User: What is the target, and where does the binder sit?

Model: It is a protein from candidate-phyla bacteria, annotated as containing the N-terminal substrate-binding domain of shikimate dehydrogenase. The site combines helices, strands and loops, with nonpolar side chains lying among charged ones.

User: Here are the starting sequences.

Target: MTRSRSNPDKLLFGILGSVPEASDVLASWNAYFRTHSIDASIDRYPCTEATIPERLSEMFHFDRRGYIVGLPLQKAIIRYLDRLDSSATEEGSVDTVLNDHGCLLGYFCNAHAAARRRIWLNAD

Binder, an 88-residue miniprotein: SELEKLIREGKISNHEFYFRNAQIAKDEFEKNGLSYEDLVEFKKKFKKLIEEVAGEGFPYSPVPIEILLAISNRLKKLLKKFIEEKKQ

Predicted structure:
Amino acid sequence: MTRSRSNPDKLLFGILGSVPEASDVLASWNAYFRTHSIDASIDRYPCTEATIPERLSEMFHFDRRGYIVGLPLQKAIIRYLDRLDSSATEEGSVDTVLNDHGCLLGYFCNAHAAARRRIWLNAD
Amino acid sequence: SELEKLIREGKISNHEFYFRNAQIAKDEFEKNGLSYEDLVEFKKKFKKLIEEVAGEGFPYSPVPIEILLAISNRLKKLLKKFIEEKKQ
């Protein structure tokens, strides 16, 4: 039995700003974590273009592994990231962030959960 | 510098200061053709330097402006030295 939010080894994810069907997205990810016995959770974090730097600093402070990036922020966030995957470079947009040991990587997954699972969890 | 001017004028947060410095490093890495593995290595040194100068909570926890300026100056030196060593 684990209490996912109090475990320091727990993987933490977030949704920045507004995404379609955010409650369903949260529920689907948290169900995936539970079903696959992954000690992780995903939550919503309010965010505007002006507060992107603060939300990214929180990734370091709280050791958050990844973010889903709401559409209005997907271009503005790019300048804060360390590296863009070719998916994001080709699209000019980032909807997914990975915190790889302090290096922030940007991807464009087109909201596909399977792509995010591969990036965040190495799950095929 | 422009970053120091913005800090002194209170126009950017410590979060923005951190990411502005990170962007300078990223731009220099792209300019010099350094690898992602080099960037990961540099980010570890960058984090250690930040912790030595500003403490463990930066940029989440604010620090006095004198500490921000010291960070900026020392990071410029660290970046220059790191790039020179990788280009040998």

How do they meet?

Model: All structures and binding effects here are computed predictions, not measurements. The binder's second helix lies against target Pro53, Leu56, Ser57, Phe60 and Tyr80. Its third helix meets target Asp82 and the stretch from Asp100 to Leu105, and a binder loop reaches target Glu58 and His61. Each design makes substitutions in the parent, the best binder so far.

User: Is binding diminished in the Leu39→Ile/Lys43→Leu design?

Model: Yes, predicted binding is diminished. Binder Lys43 forms a salt bridge with target Asp82, which leucine cannot keep, and it settles against target Phe60 and Gly102. Ile39 leaves Asp82 and only grazes target Cys103. The pose shifts, and although binder Lys26 now pairs with Asp82, that apparently does not compensate. The starting binder remains the parent.

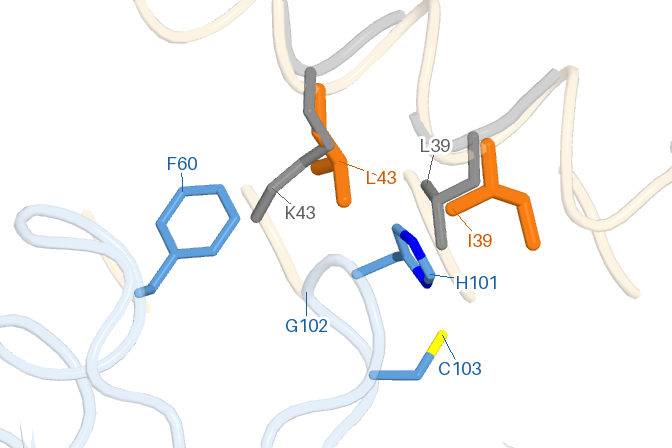
Lys43→Leu and Leu39→Ile near target Phe60, Gly102 and Cys103, with the old binder laid onto the new pose, old side chains gray, new ones orange and target residues blue. Only one of the repeated predictions is pictured each time, with dashes for its possible hydrogen bonds; only those that persist from model to model count as bonds in the text.

User: I'm curious whether Ser72→Phe leaves the target bound more firmly than the parent does.

Model: No, less firmly in the prediction, and the complex has no reliable pose. Ser72, in the binder's fourth helix, has no lasting target contact, so contacts don't explain this. A bulky ring might disturb the binder's own packing.

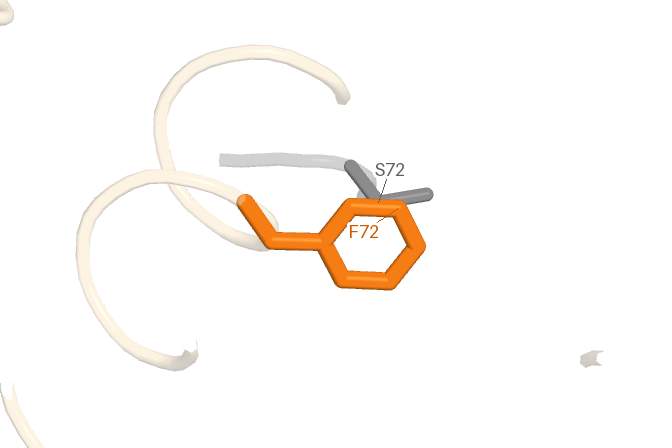
Ser72→Phe, with no target residue near enough to draw.

User: How does Lys47→His/Ser61→Val affect the thermodynamic favourability of binding?

Model: It is predicted to go up, and this design becomes the parent. Lys47, in the third helix, has no steady partner, whereas histidine rests against target Phe60, plausibly a good ring-to-ring match. Binder Leu39 also gains target Cys103. Loop position 61 stays out of steady contact, though this pair alone cannot divide the credit.

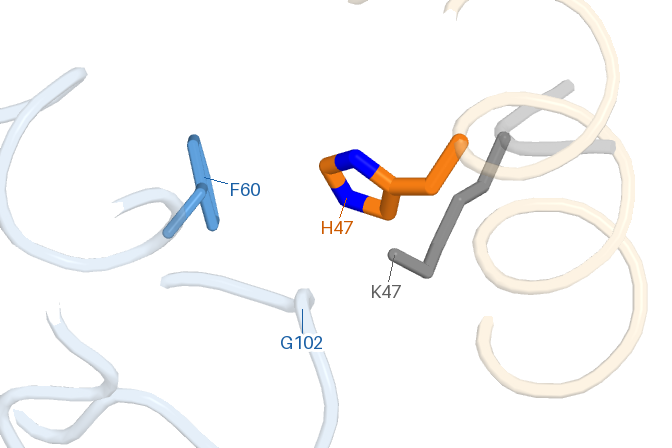
Lys47→His beside target Phe60 and Gly102.

User: Is Phe19→Tyr tolerated without loss of affinity?

Model: No, much of the predicted affinity is lost. Binder Phe19 sits among target Pro53, Leu56, Phe60, Tyr80 and Leu104. Tyrosine hydrogen-bonds to the backbone of target Leu56 and Ser57 but gives up Leu104. Burying a hydroxyl in such nonpolar surroundings probably costs more than those bonds return.

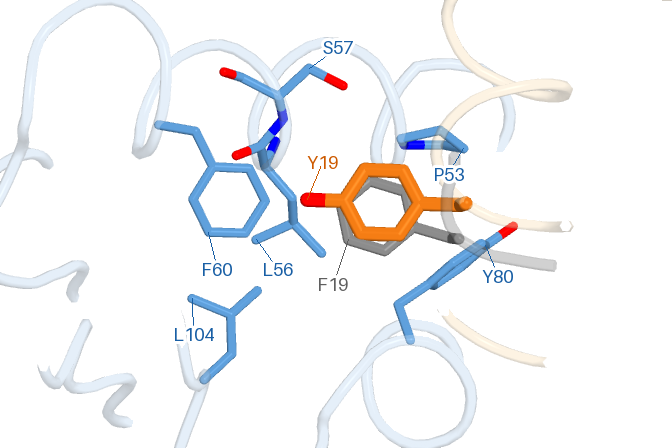
Phe19→Tyr among target Pro53, Leu56, Ser57, Phe60, Tyr80 and Leu104.

User: Does His47→Lys/Ile65→Pro strengthen or weaken the complex?

Model: It weakens the modelled complex. Binder position 47 trades target Phe60 for Met1. Position 65 has no steady target contact either way, but proline could unsettle the fourth helix, so either substitution may be responsible.

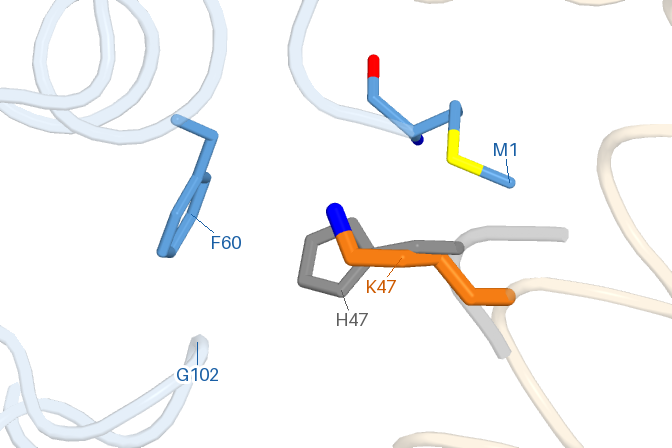
His47→Lys near target Met1, Phe60 and Gly102.

User: Does binding diminish with Ala22→Gly/Glu56→Asp?

Model: Yes, it is expected to diminish. The binder's loop residue Glu56 only brushes target His61, and the shorter aspartate loses that touch. Neither residue at 22 holds a target contact. Contacts explain little here, though glycine may loosen the second helix, which carries Phe19.

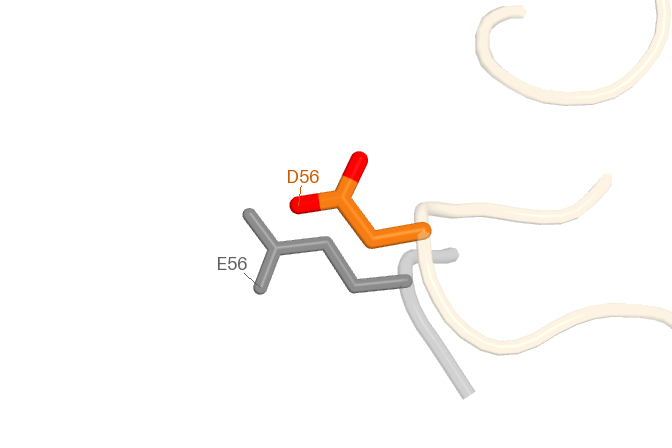
Glu56→Asp, with no target residue within drawing range.

User: Is the target held more firmly with His15→Ser/Leu39→Lys?

Model: No, far less firmly, by prediction. In the second helix, Ser15 keeps histidine's hydrogen bond to target Ser57 and its contacts with Pro53 and Glu54, but no longer packs against Ser57. Leu39 lies against target Asp82 and Cys103, while lysine merely skims Asp82 and forms no salt bridge. Both substitutions seem to sacrifice snug packing.

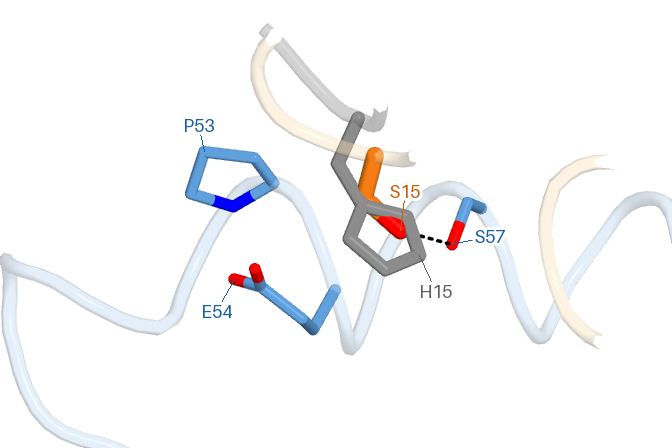
His15→Ser beside target Pro53, Glu54 and Ser57.

User: What happens to the favourability of binding with Glu16→Lys/Lys43→Arg?

Model: The computed favourability falls sharply. Arg43 preserves the salt bridge to target Asp82 and the hydrogen bond to the Gly102 backbone, but its packing moves from Cys103 to Gly102. Lys16, in the second helix, touches target Pro53 more fully than glutamate does. These modest changes hardly explain the drop; the charge reversal or arginine's broader tip could contribute.

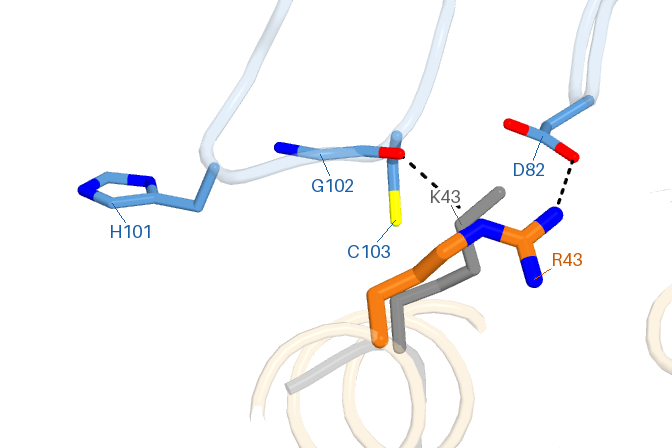
Lys43→Arg near target Asp82, Gly102 and Cys103.

User: Is the binder's Tyr60→Phe tolerated without losing affinity?

Model: Yes, and predicted affinity even improves, making this the new parent. In the parent's loop, tyrosine leans on target Glu58, while phenylalanine also covers Ser57 and His61. Binder Glu16 gains a hydrogen bond to target Tyr80 as well. Dropping the hydroxyl seems to let the ring settle more closely.

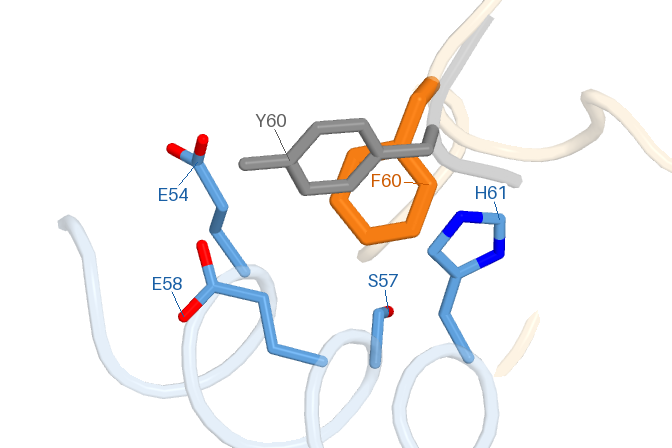
Binder Tyr60→Phe against target Ser57, Glu58 and His61.

User: Does Phe19→Ser make the complex stronger or weaker?

Model: Much weaker, the prediction says. Serine just grazes target Pro53, abandoning Leu56, Phe60, Tyr80 and Leu104, and binder Glu16 loses its hold on Pro53 and Tyr80. Taken with the tyrosine result, this suggests the pocket needs both bulk and a nonpolar side chain.

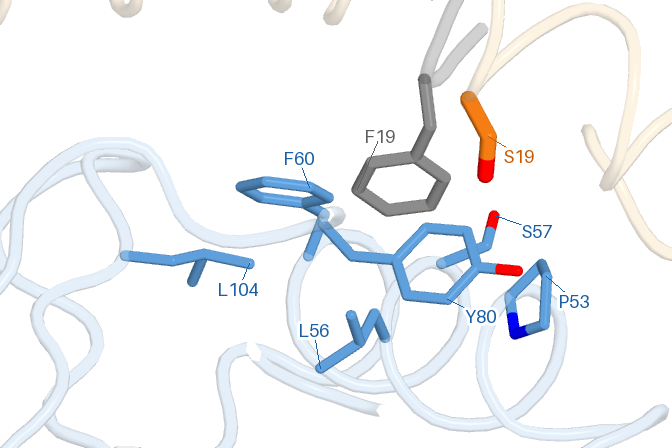
Phe19→Ser among target Pro53, Leu56, Phe60, Tyr80 and Leu104.

User: Is binding reduced in the Glu16→Lys/Pro59→Glu design?

Model: Yes, predicted binding is greatly reduced. Lys16 keeps target Pro53 but loses glutamate's packing and hydrogen bond with Tyr80. Glu59 makes fuller contact with target Ser57, though removing proline may slacken the binder loop. Both designs with Lys16 fare badly, perhaps because target Arg79 is nearby, but neither isolates it.

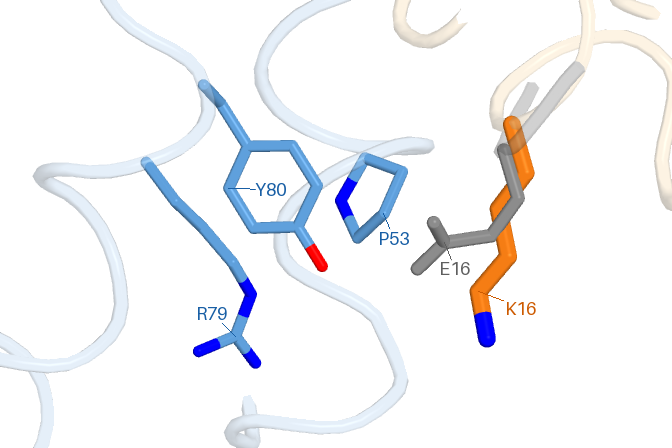
Glu16→Lys near target Pro53, Arg79 and Tyr80.

User: I wonder whether Val40→Trp/Phe60→Lys gives a firmer grip than the parent's.

Model: No, the expected grip is far looser. Binder Lys60 makes a salt bridge with target Glu58 but surrenders the ring's packing across Ser57, Glu58 and His61. Trp40, in the third helix, keeps target Cys103 and adds His101. An exposed ion pair may be a poor substitute for packing, or tryptophan may crowd its spot.

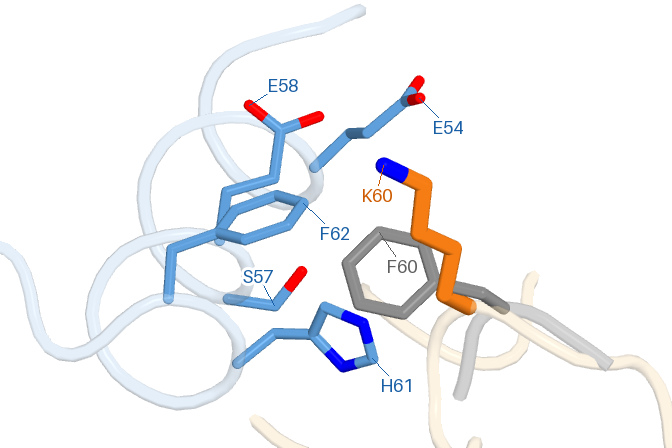
Binder Phe60→Lys near target Ser57, Glu58 and His61.

User: How is the favourability of binding affected by Glu16→Met/Glu56→Gly?

Model: It rises in the prediction, and this design takes over as parent. Met16 retains the packing on target Pro53 and Tyr80 without the hydrogen bond, so an uncharged chain may suit that surface better. Gly56 grazes target His61 as glutamate does and might ease the loop's turn. Either could supply the gain, which comes despite binder His47 losing target Gly102.

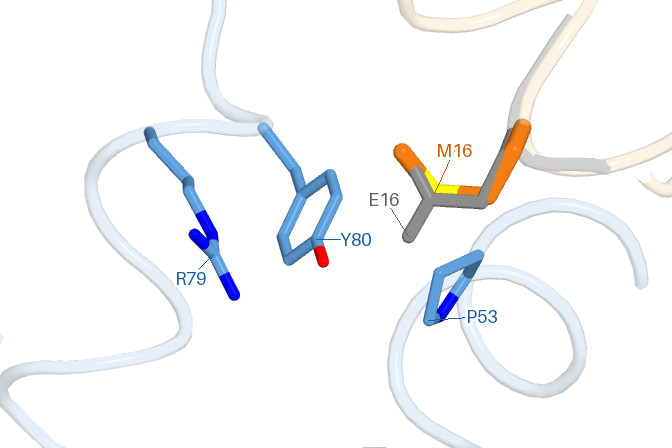
Glu16→Met beside target Pro53, Arg79 and Tyr80.

User: Does affinity survive Tyr18→Met/Lys43→Thr?

Model: No, predicted affinity drops steeply, and no dependable pose emerges. In the parent, binder Tyr18 lies against target Met1 and Phe60, and Lys43 engages Asp82, Gly102 and Cys103. Methionine lacks the ring, and threonine lacks the charge and reach, so both supports may fail, though the new contacts are unknown.

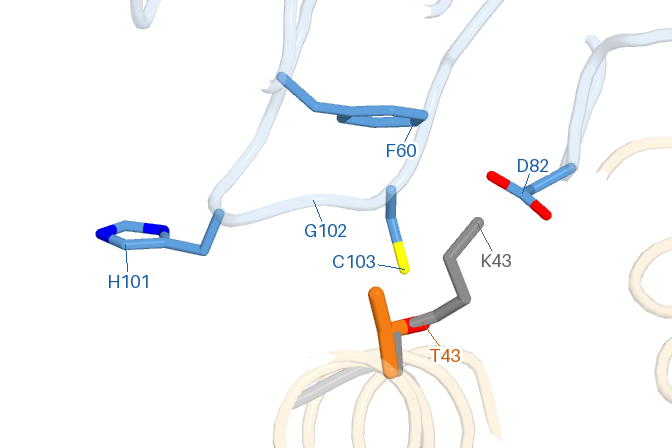
Lys43→Thr, with the variant laid onto the parent's pose near target Asp82, Gly102 and Cys103.

User: Does His47→Lys by itself strengthen or weaken the complex?

Model: It is predicted to weaken it. Histidine touches target Met1 and Phe60; lysine keeps Phe60 and forms a salt bridge with Asp63. The pose shifts, however, with binder Phe19 losing target Pro53 and Leu56, and Met16 losing Tyr80. This single substitution supports histidine's value, apparently because it keeps the second helix seated.

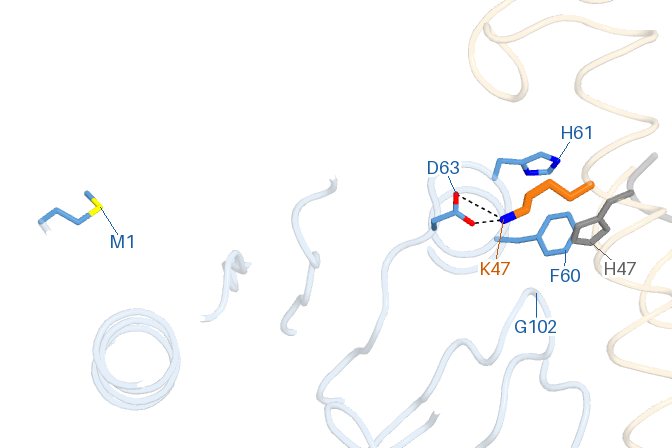
His47→Lys near target Met1, Phe60 and Asp63.

User: Is binding diminished by Gln23→Met?

Model: No, predicted binding is about the same, and the parent stays. Gln23, in the second helix, only brushes target Arg79. Methionine lies against Arg79 and Tyr80, and binder Phe19 picks up target Leu104, yet the added contact brings no clear benefit.

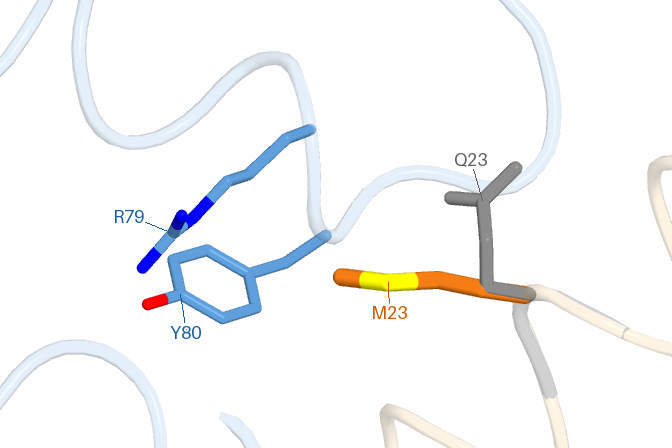
Gln23→Met beside target Arg79 and Tyr80.

User: Would Lys26→Trp/Tyr36→Thr leave the target more firmly bound?

Model: No, much less firmly in the model, which yields no trustworthy pose. Binder Lys26 hydrogen-bonds to the backbone of target Leu81 and touches Asp82. Tyr36 spans target Arg83, Cys103 and Leu105 and hydrogen-bonds to Asp100. Threonine is probably too short for that job, and tryptophan may fit poorly, but their effects cannot be separated.

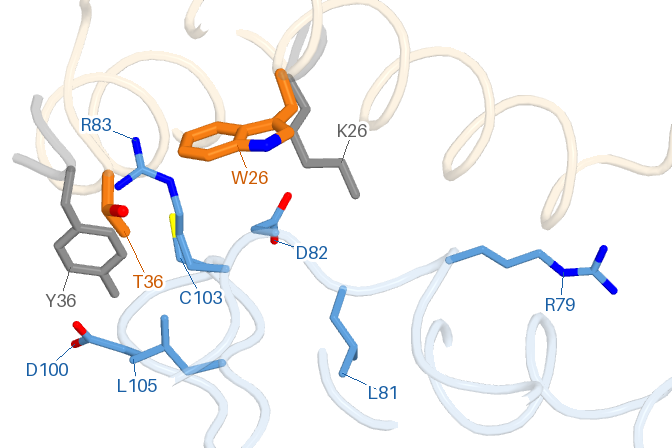
Tyr36→Thr and Lys26→Trp, with the variant laid onto the parent's pose near target Leu81, Asp82, Arg83, Asp100, Cys103 and Leu105.

User: What does Met16→Glu/His47→Lys do to the favourability of binding?

Model: Computed favourability goes far down. Glu16 has only glancing contact with target Pro53 and Tyr80. Lys47 leaves target Met1, pairs with Asp63, touches Phe60 and His61, and hydrogen-bonds to the Phe60 backbone. Meanwhile binder Phe19 loses target Phe60, and Lys43 loses Cys103 and its Gly102 hydrogen bond. The loss is larger than with Lys47 alone, suggesting that Met16 helps in this setting.

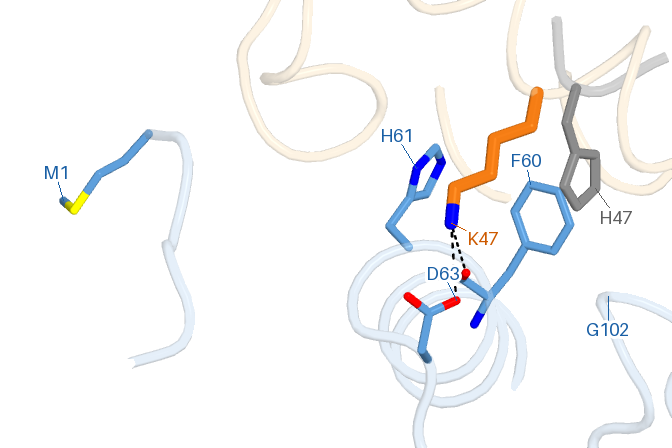
His47→Lys near target Phe60, His61 and Asp63.

User: Which design comes out best overall?

Model: The one carrying Glu16→Met/Lys47→His/Glu56→Gly/Tyr60→Phe/Ser61→Val. It is predicted to bind far better than the starting binder, and its modelled interface is confident.

Its sequence: SELEKLIREGKISNHMFYFRNAQIAKDEFEKNGLSYEDLVEFKKKFHKLIEEVAGGGFPFVPVPIEILLAISNRLKKLLKKFIEEKKQ

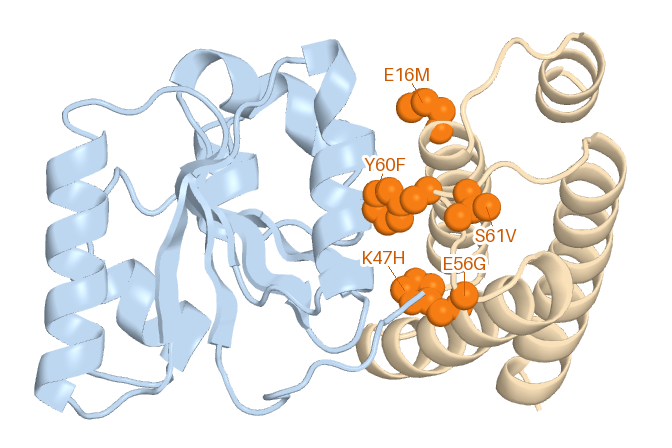
The whole final complex, with the target pale blue, the binder pale orange and side chains that differ from the start as orange spheres.

User: What does this target want from a binder?

Model: The predictions favor nonpolar and aromatic packing, flanked by well-placed polar bonds. Single substitutions give the clearest guidance. Binder position 19 wants phenylalanine among target Pro53, Leu56, Phe60 and Tyr80. Binder position 60 prefers phenylalanine to tyrosine over target Ser57, Glu58 and His61, and position 47 prefers histidine to lysine against target Met1 and Phe60.

Paired substitutions argue, less certainly, for uncharged Met16 on target Pro53 and Tyr80, His15 at target Ser57, and Tyr18's ring on target Phe60. They also favor keeping binder Lys26 and Lys43 around target Asp82, Tyr36 reaching target Asp100, and aliphatic Leu39 and Val40 against target Cys103.

The predictions discourage hydroxyl-bearing residues at binder position 19, lysine at 16, phenylalanine at 72, and possibly helix-disrupting residues at 22 and 65. Above all, they disfavor new salt bridges or hydrogen bonds that come at the expense of existing packing.